Q: The target is the NfeD-like C-terminal domain-containing protein from Actinomycetes: MVGRVGELIHPTRGQDGPGEVRVKVRGGTEIFLAWSEQPLRPGTSVLIVGSRGARAVDVVPWSDLPDPR

The starting binder is an antibody Fv, its heavy chain (HC) and light chain (LC) each numbered sequentially: VH: EVQLLESGGGLVQPGGSLRLSCAASGFTSGDPGSSWVRQAPGKGLEWVSSILADADDIYYADSVKGRFTISRDNSKNTLYLQMNSLRAEDTAVYYCARPDDEDDEGLFGLVVWGQGTTVTVSS VL: QAVLTQPASLSASPGASASLTCTLRSGISVRRSLIYWYQQKPGSPPQYLLRYYTDSSKQQGSGVPSRFSGSKDASANAGILLISGLQSEDEADYYCMIHHNESAVFGGGTKLTVL

Predicted structure:
Amino acid sequence: MVGRVGELIHPTRGQDGPGEVRVKVRGGTEIFLAWSEQPLRPGTSVLIVGSRGARAVDVVPWSDLPDPR
Amino acid sequence: EVQLLESGGGLVQPGGSLRLSCAASGFTSGDPGSSWVRQAPGKGLEWVSSILADADDIYYADSVKGRFTISRDNSKNTLYLQMNSLRAEDTAVYYCARPDDEDDEGLFGLVVWGQGTTVTVSS
Amino acid sequence: QAVLTQPASLSASPGASASLTCTLRSGISVRRSLIYWYQQKPGSPPQYLLRYYTDSSKQQGSGVPSRFSGSKDASANAGILLISGLQSEDEADYYCMIHHNESAVFGGGTKLTVL
């Protein structure tokens, strides 16, 4: 899973708890528990940078911040 | 056992077109994430484009957007790069690269590399 | 401003260690970057060496000797490729790569000379 891109469907809370990331995989979509260093909001595109086992991964922001308006 | 073989390089004039192919063999998957990386003579590596295991996830370097199109034919285990409106700065060796097996690593699965095919854009 | 900066060249003696740096642009944190390293010898394609995120999330490339290792220097905002016990066959160009802004970005490469 490392190097895959996904989208958060539930927020991460930094050290206070995981969120959930949806990842496109061969044959469909998978949902993993997602941990990040900083809290991240749902809808954030993330890169998987590590695995914790038990369908849990470490993620970082993948895309630029939303266009300011 | 696993191999990538690029082809389709050659000499072309500015404004011309070429299609590069990358044939994969020995892999267990017909739908891996795959990338093109190029290297101009005497220069470093430059990422060009990636198509992830899901064909909806396609990315391009800014320098090639609108001119190059990455695609894949899973029935032939072949990755393509259609290059249009070629410029002198597109002169390079073009490599294809992908993950070692079905465990797709998206853009960062540049583990197995082909030998490269040379594109020369010159008047 | 370049996303990744590598010194153009580095020299070291056989048996010594070389520390190759890959410095990220201000605004891109090395702490949150997954860093890939590649070796390229003249006339050959690049070869994957390893990737490093943390000591608990890293991978050695197949057949890559354990004397190649990755780390980070957070104070310098840099990834590090350490090559210990340098051998003559380690003379090559070395590239780092990260994901940034839906792109893959390579450093300019470091030519390592073993004298």

A: All structures and effects on binding described here are computed predictions, not laboratory measurements.

Q: Would ordering LC E102K in the first round give me a better binder than I have now?

A: Yes, a better one is predicted. In CDR-L3, the glutamate rests against target W62 and S63, while the lysine keeps only W62. Elsewhere, HC D57 gains a salt bridge to target K24, LC L34 shifts from target V49 to V2, and LC H99 leaves W62. A positive charge may suit a target loop that carries D64 and D67. This variant becomes the working design.

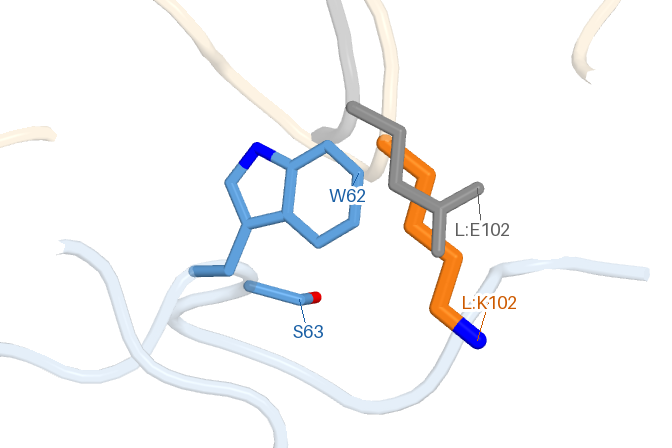
LC E102K beside target W62 and S63, with the old side chain gray, the new one orange and target residues blue. Throughout, dashed lines are the polar contacts of just the one model drawn; the text follows the consensus of the predictions, so the two can differ.

Q: Does HC A53E improve binding to the target?

A: No, it is predicted to be roughly neutral. The CDR-H2 alanine grazes target K24, whereas glutamate lies against target R26. Despite their opposite charges, no salt bridge appears, and alanine stays.

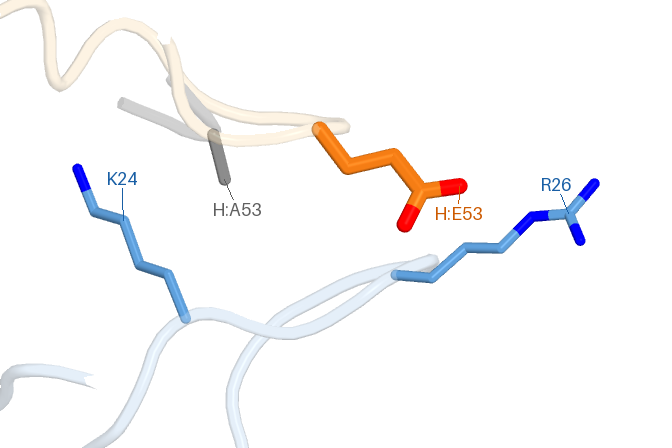
HC A53E with target K24 and R26.

Q: Is LC S57N bad news for binding?

A: Yes, predicted binding is worse. Both residues hydrogen-bond from CDR-L2 to the backbone of V49, in a target strand. However, LC L34 moves from target V2 back to V49, LC H99 regains target W62, and LC R32 bonds to target Q38. The larger side chain may nudge the binder into a less favorable fit, so serine is kept.

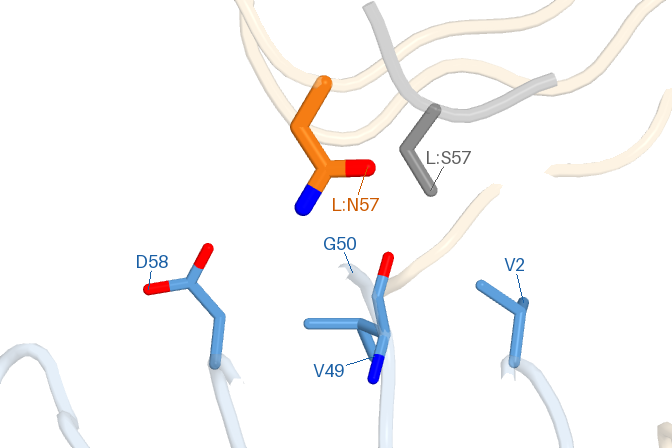
LC S57N with target V2, V49, G50 and D58.

Q: Do HC Y59H and HC F108M together make the association less stable?

A: Yes, the modelled association is less stable. Tyrosine in CDR-H2 and phenylalanine in CDR-H3 both lean on target W62. Methionine preserves that contact, but histidine finds no lasting partner, and the salt bridge from HC D57 to target K24 disappears. Poorer aromatic packing is a plausible cause, though this round cannot separate the substitutions. Neither is kept.

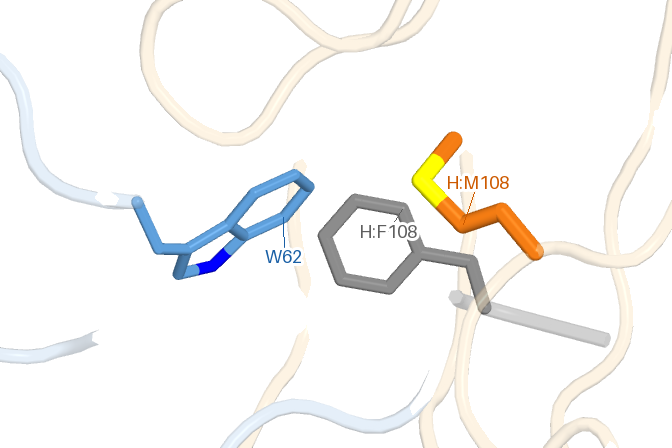
HC F108M with target W62.

Q: Would ordering HC Y59F give me a better binder?

A: No, expect an equivalent one. Phenylalanine meets target W62 as tyrosine does, suggesting that the ring matters here and the hydroxyl adds little. The working design keeps tyrosine.

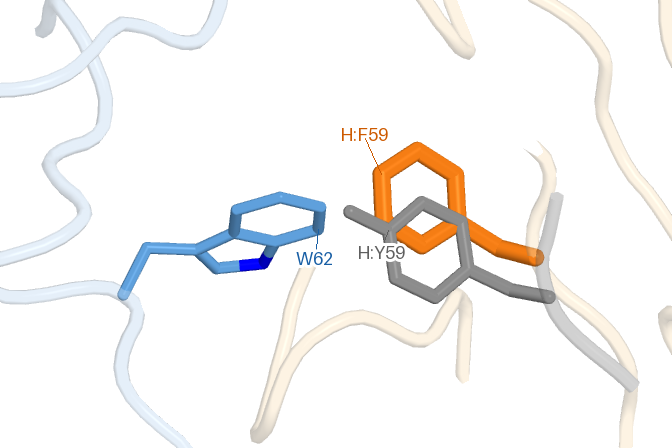
HC Y59F with target W62.

Q: Does HC Y59R improve binding?

A: No, it makes predicted binding far worse. Tyrosine sits against target W62, but with arginine the binder cannot be placed reliably, so there are no new contacts to read. A flexible, charged chain is presumably a poor stand-in for the ring. The substitution is dropped.

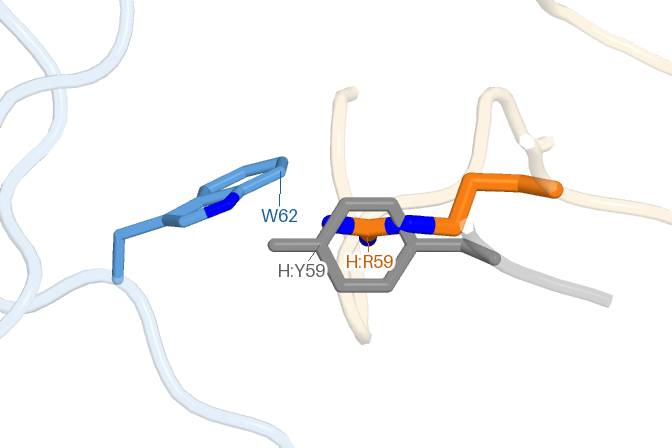
HC Y59R with target W62.

Q: Is LC H99P bad news for binding?

A: No, the prediction is very good news, a large gain. Histidine and proline both touch L47 on a target strand, so the contacts do not explain it. Proline restricts the backbone and might hold CDR-L3 in a useful shape, or its nonpolar ring might suit leucine better. It joins the working design.

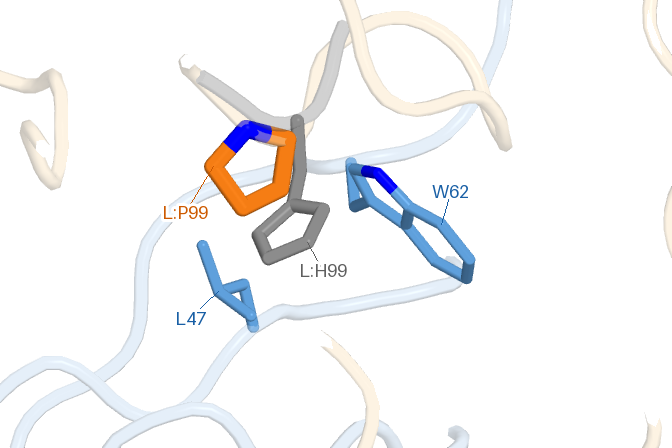
LC H99P with target L47 and W62.

Q: On this working design, does HC A53E make the association less stable?

A: No, computed stability is about the same. Alanine now has no consistent target contact, while glutamate lies along target R26 and hydrogen-bonds to its backbone. HC D104 also gains a backbone bond with target M1. The cost of taking water away from a charged group may cancel these additions. Alanine stays again.

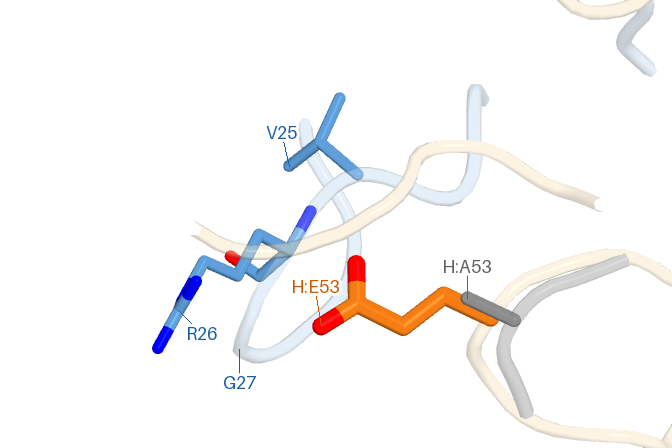
HC A53E with target V25, R26 and G27.

Q: Would ordering LC Y36N give me a better binder?

A: No, a worse one is predicted. The CDR-L1 tyrosine only brushes target G3, and asparagine makes no sustained contact, although HC D104 gains a backbone bond with target M1. So faint a contact hardly explains the decline; the ring may instead support neighboring binder loops. Tyrosine is retained.

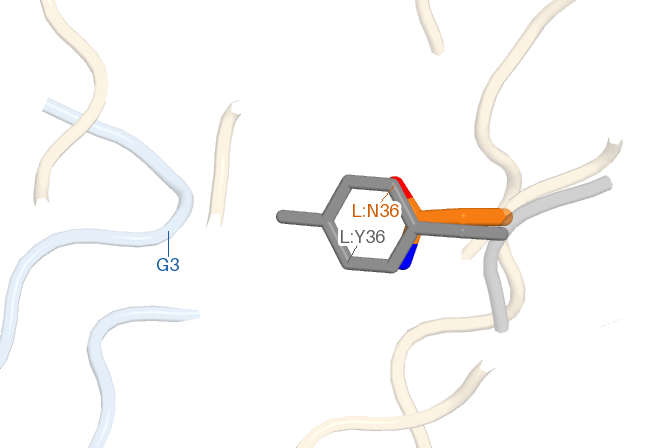
LC Y36N with target G3.

Q: Does HC G106L improve binding?

A: No, it makes modelled binding worse. This CDR-H3 glycine shares a backbone hydrogen bond with target V2. Leucine gives that up and leans on target R4, while HC L107 picks up target W62. A bulky, nonpolar group beside a charged arginine may be poor compensation for the bond. The working design is unchanged.

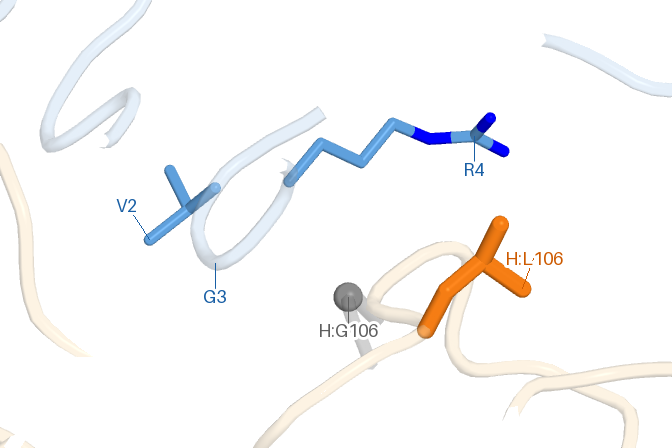
HC G106L with target V2, G3 and R4.

Q: Is HC G106D together with LC N101S bad news for binding?

A: No, it is good news, with better predicted binding. The aspartate also gives up glycine's backbone bond, only skimming target V2 and G3. In CDR-L3, asparagine touches target D64 and bonds to its backbone, whereas serine hydrogen-bonds to D64 and pairs its own backbone with that of target W62. HC A53, E105 and F108 gain contacts with target K24, R4 and V5, respectively. The binder may be seated more snugly, but neither substitution can be credited alone. Both are carried forward.

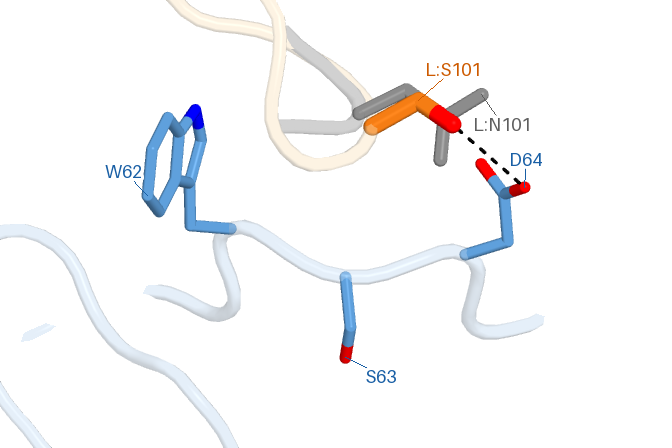
LC N101S with target W62, S63 and D64.

Q: Do HC S29Q and HC F108S together make the association less stable?

A: Yes, it is predicted to be far less stable. In CDR-H1, glutamine turns a glancing contact with target R26 into a hydrogen bond from its backbone. But where phenylalanine spans target V5, L47 and W62, serine scarcely reaches target G3. HC L107 loses its backbone bond with G3, LC Y53 loses target V60, and HC D54 replaces HC A53 against target K24. Emptying the hydrophobic patch is the likely cause, though this round does not isolate it. Both are discarded.

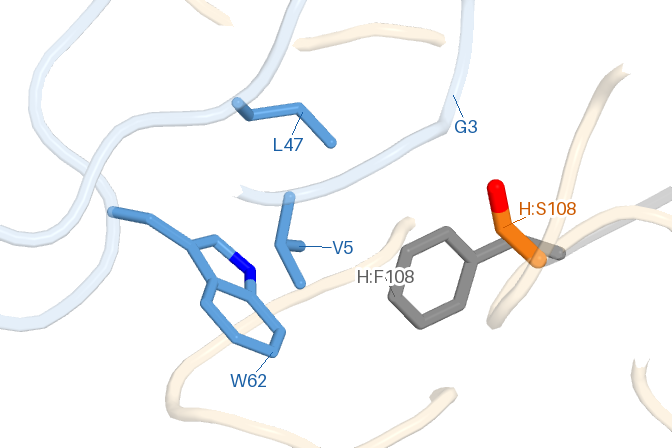
HC F108S with target G3, V5, L47 and W62.

Q: Would ordering HC E105Q give me a better binder?

A: No, an equivalent one is expected. The CDR-H3 glutamate touches target M1 and R4 and hydrogen-bonds to the M1 backbone. Glutamine keeps only R4, and HC A53 slips off target K24. The charge and the hold on the target's first residue therefore seem dispensable. Glutamate remains.

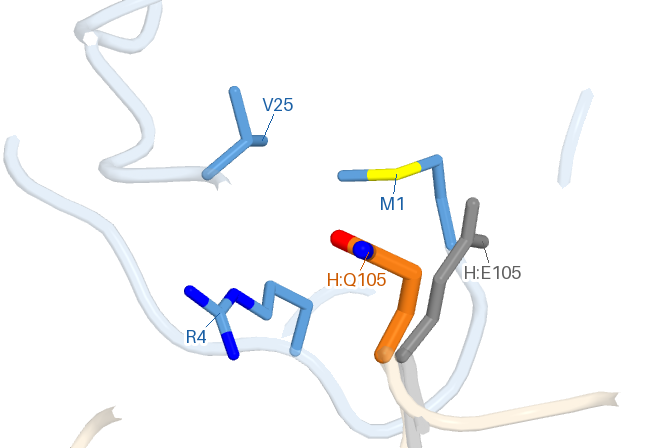
HC E105Q with target M1, R4 and V25.

Q: Does HC D31E combined with LC S57I improve binding?

A: No, predicted binding becomes far worse. In the working design, the CDR-H1 aspartate forms a salt bridge with target R26, and the serine bonds to the backbone of target V49. The variant yields no trustworthy arrangement of the complex. Isoleucine has no hydroxyl and may crowd the strand, while the longer glutamate might misplace its charge. Either or both could be responsible, and neither is kept.

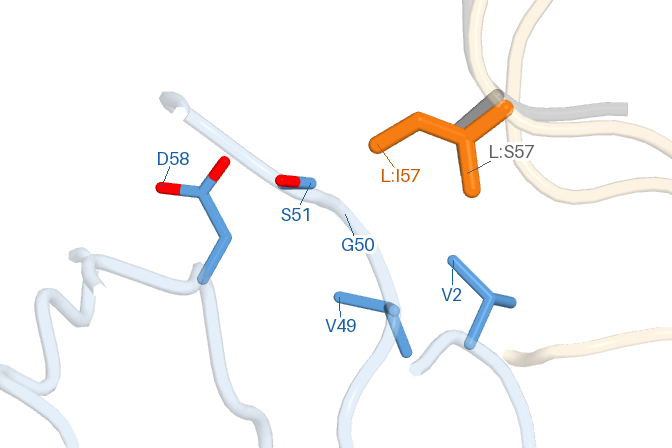
LC S57I, with the variant laid onto the earlier design's pose, beside target V2, V49, G50, S51 and D58.

Q: Is HC F108L bad news for binding?

A: Yes, very bad news, with a large predicted loss. Leucine still meets target W62 but loses phenylalanine's contacts with target V5 and L47, and HC A53 and D57 stop pressing against target K24. Since this substitution comes alone, it suggests that being hydrophobic is not enough here and that the patch needs a broad, flat ring. Phenylalanine stays.

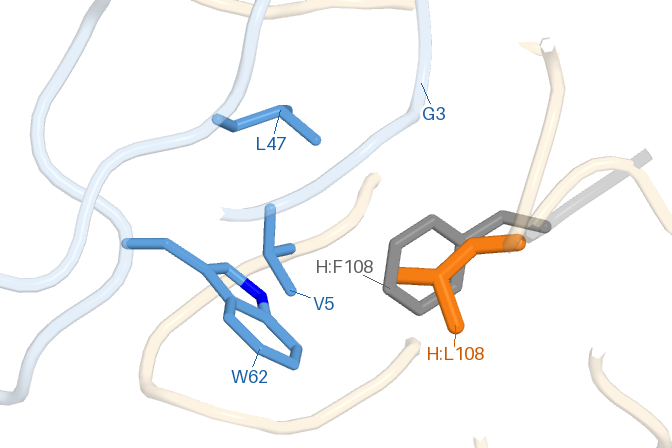
HC F108L with target G3, V5, L47 and W62.

Q: Does HC D57E make the association less stable?

A: No, modelled stability is about the same. The CDR-H2 aspartate lies against target K24 and forms a salt bridge with it. Glutamate keeps the contact without the bridge, and HC A53 loses touch with K24. That bridge seems to contribute little, perhaps because water competes for the charges. The working design keeps aspartate.

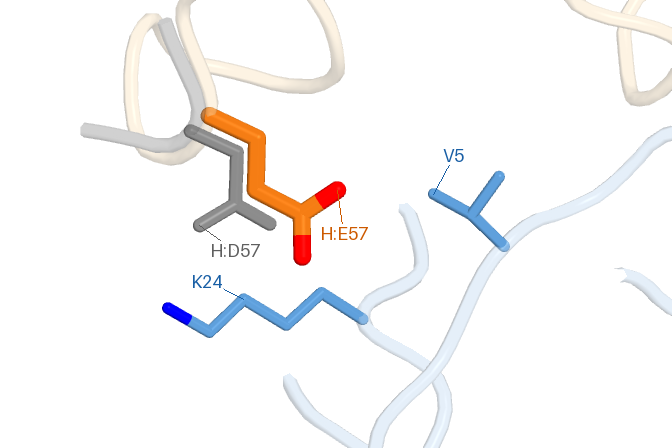
HC D57E with target V5 and K24.

Q: Which design comes out best overall?

A: The one carrying LC E102K, LC H99P, LC N101S and HC G106D. It is predicted to bind far better than the start, with a confidently modelled interface.

Its sequence is: VH: EVQLLESGGGLVQPGGSLRLSCAASGFTSGDPGSSWVRQAPGKGLEWVSSILADADDIYYADSVKGRFTISRDNSKNTLYLQMNSLRAEDTAVYYCARPDDEDDEDLFGLVVWGQGTTVTVSS VL: QAVLTQPASLSASPGASASLTCTLRSGISVRRSLIYWYQQKPGSPPQYLLRYYTDSSKQQGSGVPSRFSGSKDASANAGILLISGLQSEDEADYYCMIPHSKSAVFGGGTKLTVL

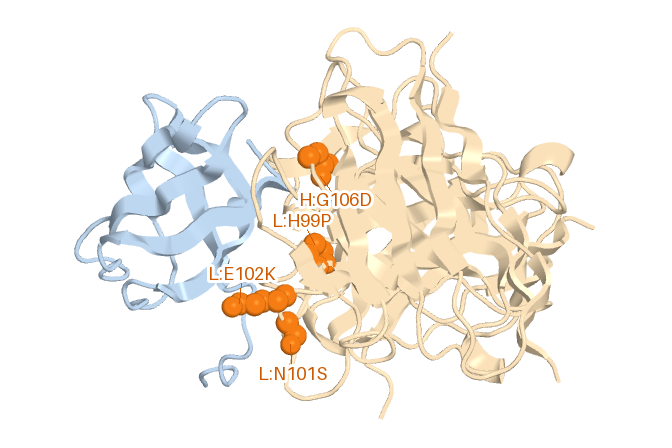
The whole final complex, with the target pale blue, the binder pale orange and side chains that differ from the start as orange spheres.

Q: What does this target want from a binder?

A: The predictions favor aromatic rings around target W62: phenylalanine at HC 108, which also reaches target V5 and L47, and tyrosine or phenylalanine at HC 59. They strongly prefer proline to histidine at LC 99, against L47. LC L34 and Y53 cover more of the nonpolar surface, though neither is varied here.

Around that core, they favor a small serine at LC 57 to bond with the backbone of target V49, tyrosine at LC 36, and lysine over glutamate at LC 102, beside the target's acidic loop. Serine at LC 101 and aspartate at HC 106 are favored as a pair.

They argue against replacing the rings at HC 59, HC 108 or LC 36 with nonaromatic side chains, enlarging LC 57, or putting leucine at HC 106. Adjusting polar contacts with target M1, K24 and R26 through HC 105, 57 and 53 makes little predicted difference, so an extra hydrogen bond or salt bridge is not by itself a reason to expect tighter binding.